# Antibody replacements against a DUF721 domain-containing protein

The target is a DUF721 domain-containing protein from Acidobacteriota.

Target sequence: MPAALMELLRTTPLSVGKVGFAWRAVVGPAIERATSVKLEGDMLIVETTSPQWANEIRRSSATILMRLESFLGKDVVKSITVRRHHR

Starting antibody Fv, numbered sequentially along each chain: VH: EVKLVESGGGLVQPGGSLTLSCATSGFTYDFGLMYWVRQTPEKRLEWVAYILVYTGSTYYSDAVKGRFTISRDNAKNTLFLQMSRLKSEDTAVYYCARDGYLDIEYWGQGTSVTVSS VL: DVVMTQTPLSLPVSLGDQASISCRSSQSYLDTKGKNLLHWYLQKPGQSPKLLIYKVSNRVSGVPDRFSGSGSGTDFTLKISRVEAEDLGVYFCSQAGLDPRLTFGGGTKLEIK

Every structure and outcome here is computed, and none is confirmed by experiment.

## 1. Heavy S57N and light D31E

True or false: this mutant is predicted to bind less tightly than its parent, the starting design.

Prediction: False; binding is roughly equal, so the parent stays.

Heavy Asn57 keeps serine's hydrogen bond to target Glu56 and also reaches Arg59 and Ser60, but heavy Thr55 loses its own bond to Glu56. Light residue 31 stays peripheral. Gains and losses may cancel.

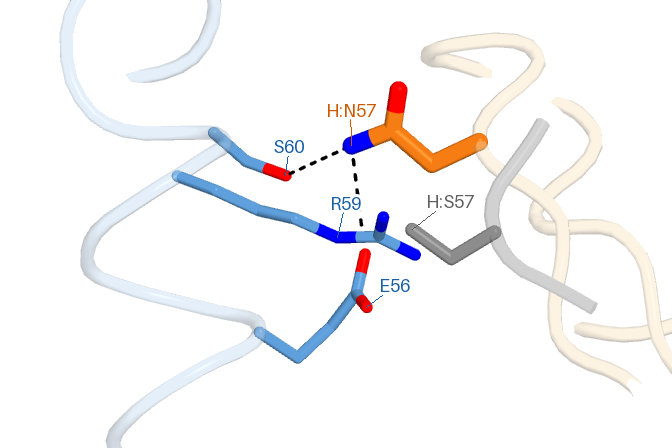
Heavy S57N beside target Glu56, Arg59 and Ser60, with the old side chain gray, the new one orange and target residues blue. The close-ups each come from a single predicted structure, whose polar contacts are dashed; the text follows the consensus of the predictions, so the two can differ.

## 2. Heavy D103E

Compare this mutant with the parent: which is expected to bind more tightly?

Prediction: Neither; they look equivalent, and the parent stays.

Aspartate and glutamate both form a salt bridge with target Arg33, so the extra length seems to add nothing.

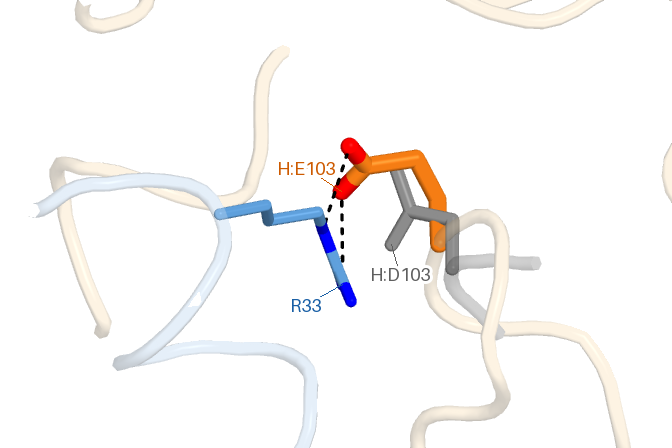
Heavy D103E with target Arg33.

## 3. Heavy L52V and light T32S

Do these replacements improve predicted binding?

Prediction: No, it is about the same, and neither is kept.

The shorter heavy Val52 still touches target Trp53 but leaves Glu56. Light Ser32 gives up threonine's packing against target Ala34 and Thr35, keeps the hydrogen bond to Thr35's backbone, and adds a main-chain bond with Arg33.

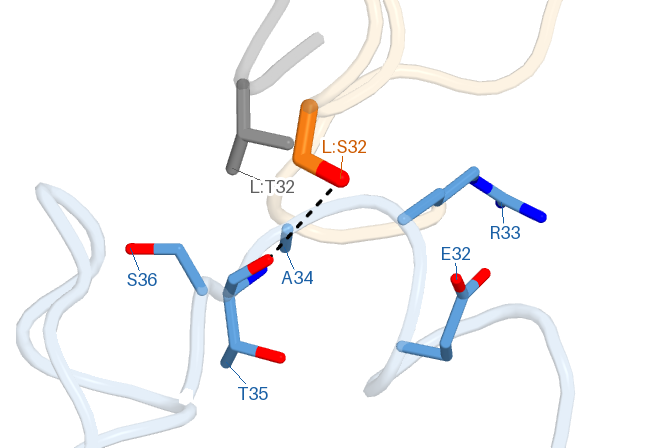
Light T32S with target Glu32 through Ser36.

## 4. Heavy Y50F and heavy D103E

True or false: modelled binding is weaker than the parent's.

Prediction: False; it is comparable, and the parent stays.

Without a hydroxyl, heavy Phe50 cannot hydrogen-bond to target Gln52. Heavy Glu103 preserves the salt bridge to target Arg33, and heavy Asp99 gains one, perhaps compensating.

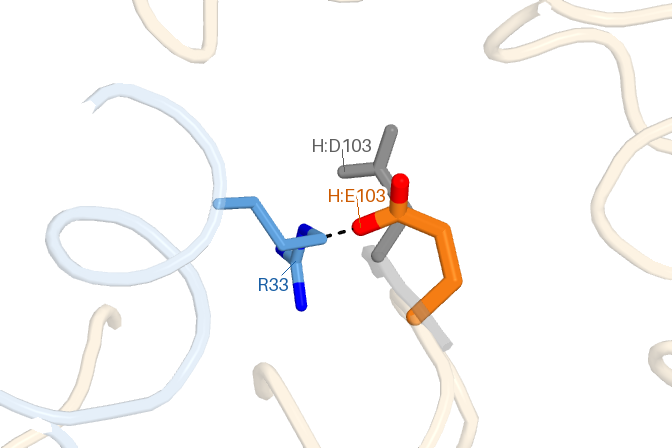
Heavy D103E near target Arg33.

## 5. Light Y29D and light L98S

Which should bind more tightly, mutant or parent?

Prediction: Neither, so the parent remains.

Light Tyr29 only grazes target Arg87, leaving aspartate little to lose. Light residue 98 bonds to target Ser50 through its backbone, which serine supplies just as leucine does.

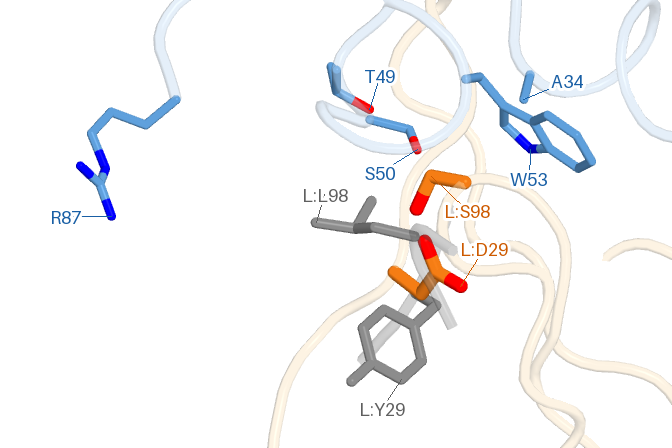
Light L98S and Y29D with target Ala34, Ser50, Trp53 and Arg87.

## 6. Heavy Y50F and light L37I

Does this pair make a better binder in the model?

Prediction: No, it is much the same, and the parent stays.

Heavy Phe50 again loses the bond to target Gln52, and light Ile37 loses leucine's faint contact with target Arg33. Neither contact appears essential in this parent.

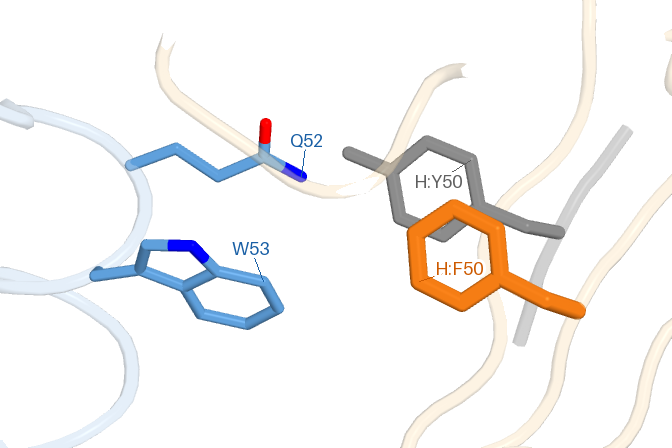
Heavy Y50F with target Gln52 and Trp53.

## 7. Heavy F31Y and light D99N

True or false: this mutant is expected to bind less tightly than the parent.

Prediction: False; it binds more tightly and becomes the parent.

The ring at heavy 31 moves from target Val26 and Val27 to Ala25, Gly28 and Pro29. Light Asp99 only brushes target Ser50, whereas asparagine, whose neutral amide can both donate and accept, hydrogen-bonds to it and rests against Gln52. Either replacement could be responsible.

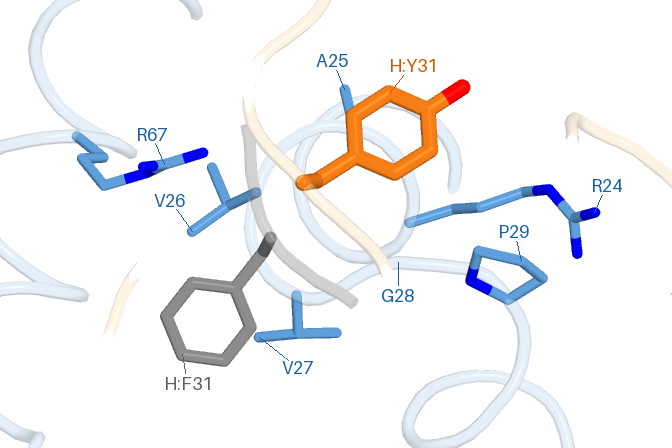
Heavy F31Y with target Arg24 through Pro29 and Arg67.

## 8. Heavy D99E

Compare mutant and parent: which has the stronger computed binding?

Prediction: The mutant, which becomes the parent.

In CDR-H3, heavy Asp99 lies against target Pro29. Glutamate keeps that contact, extends to Ala30 and hydrogen-bonds to its backbone. An extra methylene probably helps the carboxylate reach this helix.

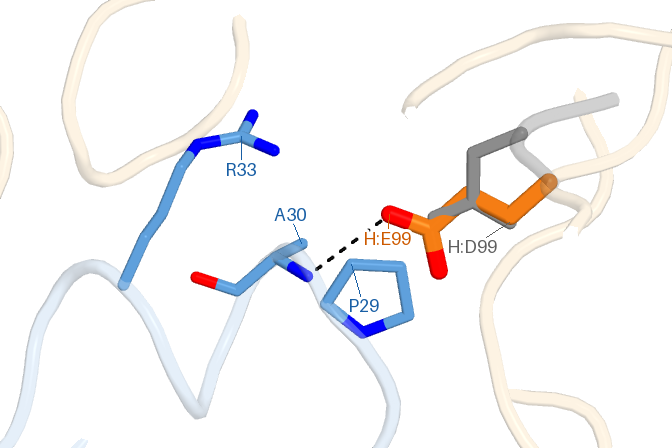
Heavy D99E with target Pro29, Ala30 and Arg33.

## 9. Heavy Y31F and light D31F

Do these phenylalanines improve predicted binding?

Prediction: No, they weaken it and are discarded.

Heavy Phe31 abandons target Gly28 and Pro29 for Val26. Light Phe31 still touches target Arg33 but lacks aspartate's complementary charge. Either change could account for the drop.

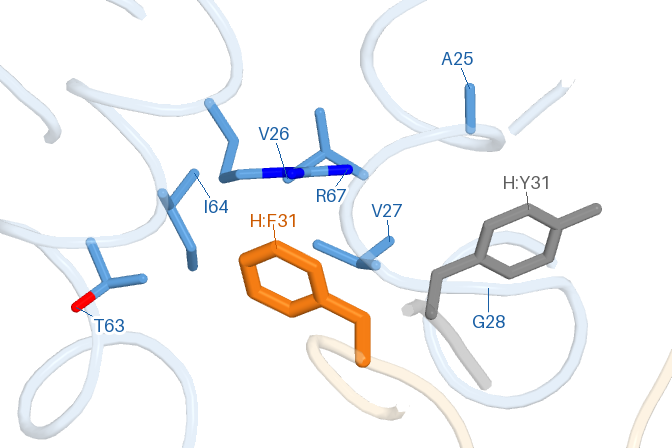
Heavy Y31F with target Ala25 through Gly28, Ile64 and Arg67.

## 10. Heavy Y54F, heavy T55S and light T32S

True or false: this mutant is modelled to bind less tightly than the parent.

Prediction: False; it binds more tightly, and all three replacements carry forward.

Heavy Phe54 keeps tyrosine's contacts with target Val27, Ile64 and Arg67 and adds Ile31 and Ser60. Shedding the hydroxyl plausibly suits this largely nonpolar patch, though its contribution is not isolated. Heavy Ser55 preserves the hydrogen bond to target Glu56. Light Ser32 retains the main-chain bond with target Arg33 but releases Ala34 and Thr35.

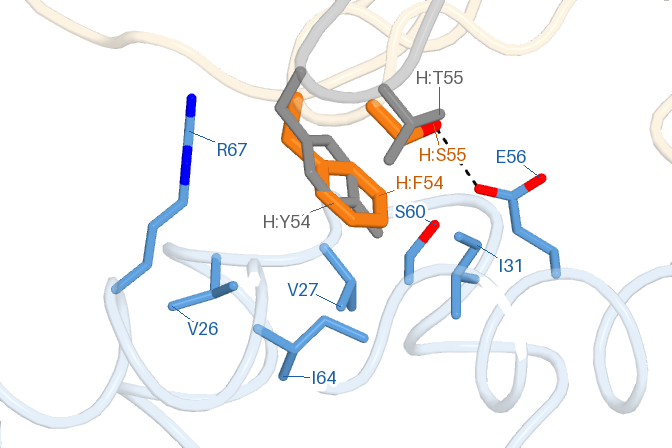
Heavy Y54F and T55S with target Val27, Ile31, Glu56, Ser60, Ile64 and Arg67.

## 11. Light L37E and light P100A

Which is expected to bind more tightly, mutant or parent?

Prediction: The mutant, which takes over as parent.

Light Glu37 touches target Arg33 as leucine does, but brings an opposite charge. Light Ala100 largely gives up proline's packing against target Trp53. Elsewhere, light Ser32 and Lys33 gain bonds to target Glu32, while heavy Glu99 loses its bond to target Ala30 and heavy Asp103 its salt bridge to target Arg33. These mixed changes offer no single explanation.

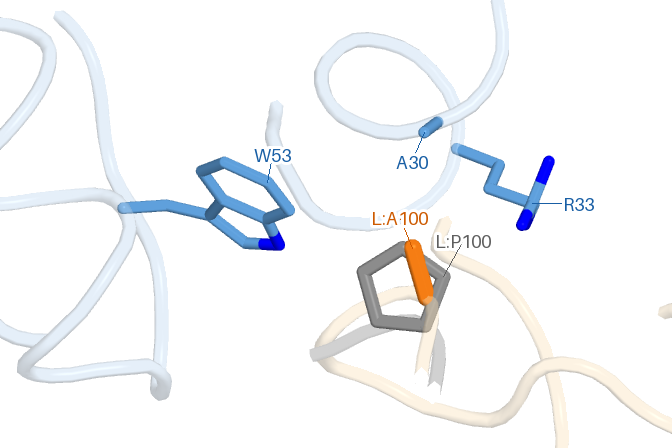
Light P100A with target Ala30, Arg33 and Trp53.

## 12. Heavy L52R and heavy F54L

Does this pair make a better binder in the model?

Prediction: No, a worse one, so the parent stays.

Heavy Arg52 gains a salt bridge to target Glu56 and a hydrogen bond to Ser60, but loses leucine's contact with Trp53. Heavy Leu54 leaves the ring's whole patch and touches only target Thr63. The new polar bonds apparently cannot repay the lost packing.

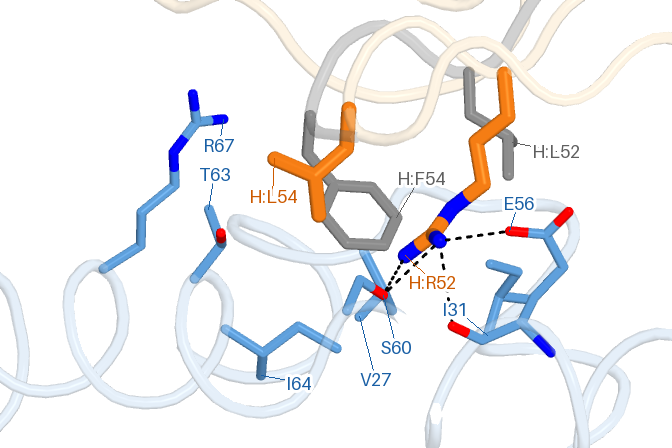
Heavy F54L and L52R with target Val27, Ile31, Glu56, Ser60, Thr63 and Ile64.

## 13. Heavy L52E

True or false: predicted binding is weaker than the parent's.

Prediction: True, and the replacement is dropped.

Heavy Leu52 nestles against target Ile31, Trp53 and Glu56. Glutamate forfeits this packing and puts a negative charge beside Glu56, while heavy Phe54 slips off target Val27 and Ile31. Repulsion and poorer packing probably both contribute.

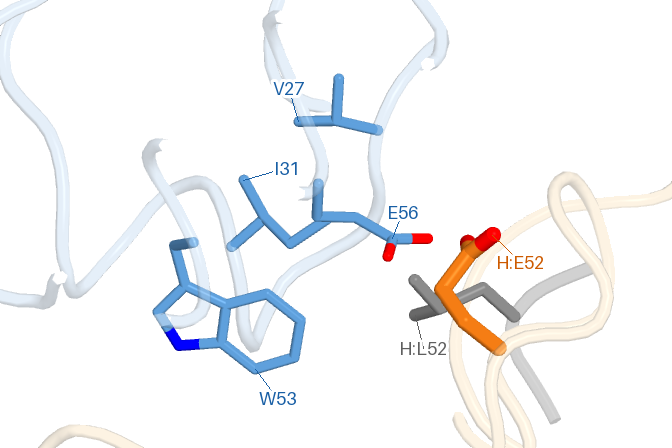
Heavy L52E with target Val27, Ile31, Trp53 and Glu56.

## 14. Heavy L33I and light S32L

Compare mutant and parent: which should bind more tightly?

Prediction: The parent, which stays.

Heavy residue 33 makes only glancing contact either way. Light Leu32 keeps the main-chain bond with target Arg33 and leans on Ala34 and Thr35, but loses serine's side-chain bonds to the backbone of Glu32, Arg33 and Thr35. The missing hydroxyl is a plausible, though unisolated, cause.

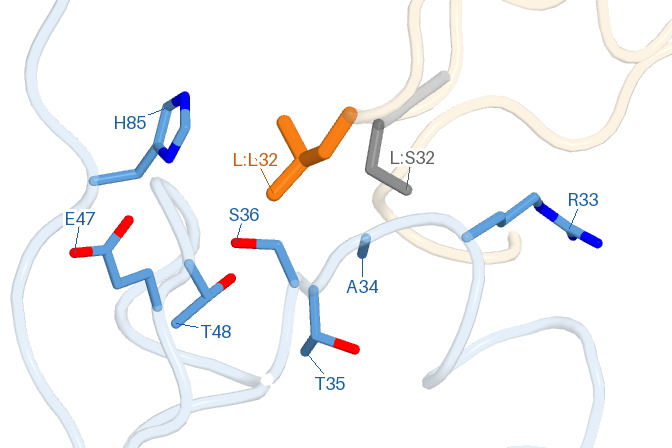
Light S32L with target Arg33 through Ser36.

## 15. Heavy Y50F and light N99L

Do these replacements improve computed binding?

Prediction: No, it weakens, and neither is kept.

Both retain packing but lose a hydrogen bond: heavy residue 50 to target Gln52, and light residue 99 to target Ser50. Earlier parents tolerate Y50F, which casts suspicion on N99L, although the interface has since changed.

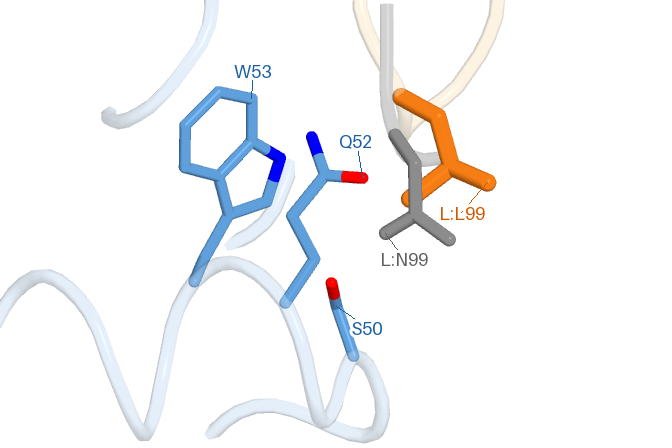
Light N99L with target Ser50, Gln52 and Trp53.

## 16. Heavy Y59F

True or false: this mutant is expected to bind less tightly than the parent.

Prediction: True, so the parent remains.

Heavy Tyr59 lies against target Gln52 and Trp53 and hydrogen-bonds to Glu56 and Arg59. Phenylalanine keeps only the Gln52 contact. Here the hydroxyl has polar partners and seems to anchor the ring.

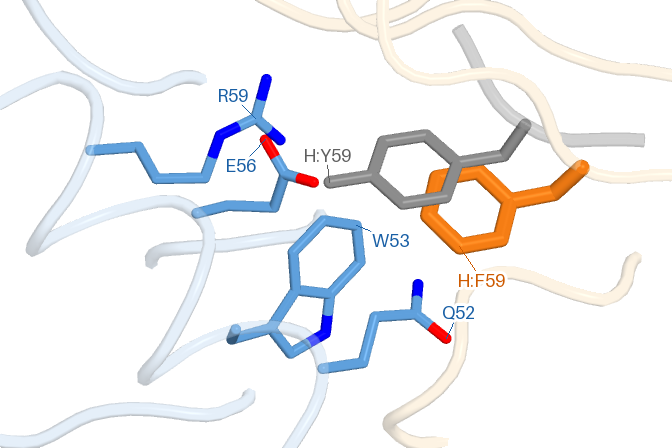
Heavy Y59F with target Gln52, Trp53, Glu56 and Arg59.

## 17. Heavy L52G

Which has the stronger modelled binding, mutant or parent?

Prediction: The parent, which is retained.

Glycine loses leucine's packing with target Ile31 and Trp53 and only skims Glu56, and heavy Phe54 also leaves Ile31. With valine tolerated earlier, this position appears to need nonpolar bulk.

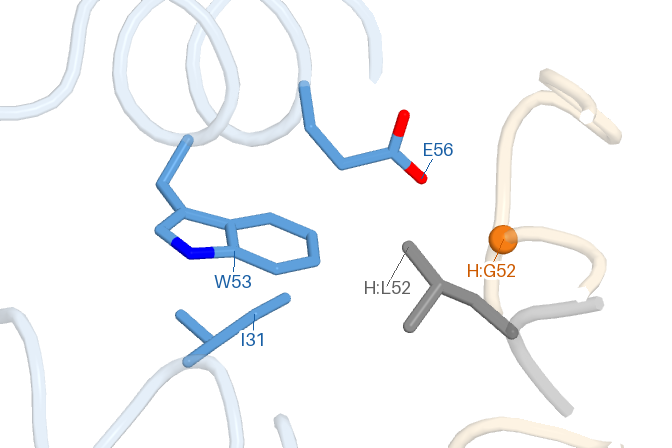
Heavy L52G with target Ile31, Trp53 and Glu56.

## What the predictions favor

The best design is mutant 11, predicted to bind far better than the start, with a confidently modelled interface. It carries heavy F31Y, Y54F, T55S and D99E, and light T32S, L37E, D99N and P100A.

Final sequence: VH: EVKLVESGGGLVQPGGSLTLSCATSGFTYDYGLMYWVRQTPEKRLEWVAYILVFSGSTYYSDAVKGRFTISRDNAKNTLFLQMSRLKSEDTAVYYCAREGYLDIEYWGQGTSVTVSS VL: DVVMTQTPLSLPVSLGDQASISCRSSQSYLDSKGKNELHWYLQKPGQSPKLLIYKVSNRVSGVPDRFSGSGSGTDFTLKISRVEAEDLGVYFCSQAGLNARLTFGGGTKLEIK

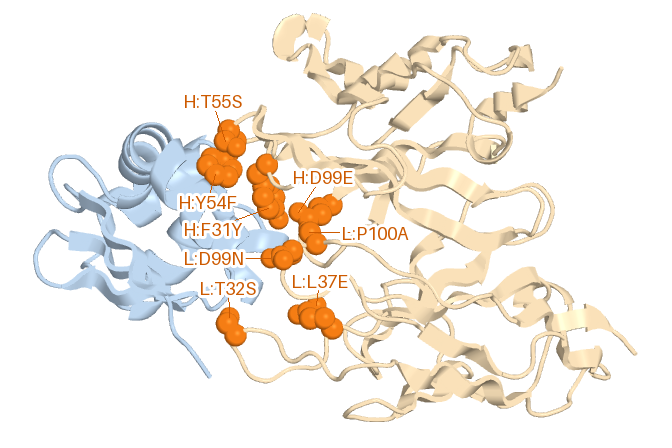
The final complex, with the target pale blue, the binder pale orange and side chains that differ from the start as orange spheres.

The predictions favor a nonpolar core in CDR-H2: an aliphatic side chain at heavy 52 against target Ile31 and Trp53, and phenylalanine at heavy 54 against target Val27, Ile31 and Ile64. Around it they favor hydrogen bonds to target Glu56 from small polar residues at heavy 55 and 57 and from heavy Tyr59.

Target Pro29 is met by heavy Tyr31 and Glu99, the latter also pairing with target Arg33, which light Asp31 and Glu37 flank. Light 32 suits a small hydroxyl side chain facing the target backbone, and light 99 an amide facing target Ser50. Of the retained replacements, only heavy D99E shows its benefit alone.

The predictions argue against glutamate or glycine at heavy 52 and against removing the hydroxyl of heavy Tyr59. Less certainly, since these come in pairs, they also argue against arginine at heavy 52 and leucine at heavy 54, light 32 or light 99.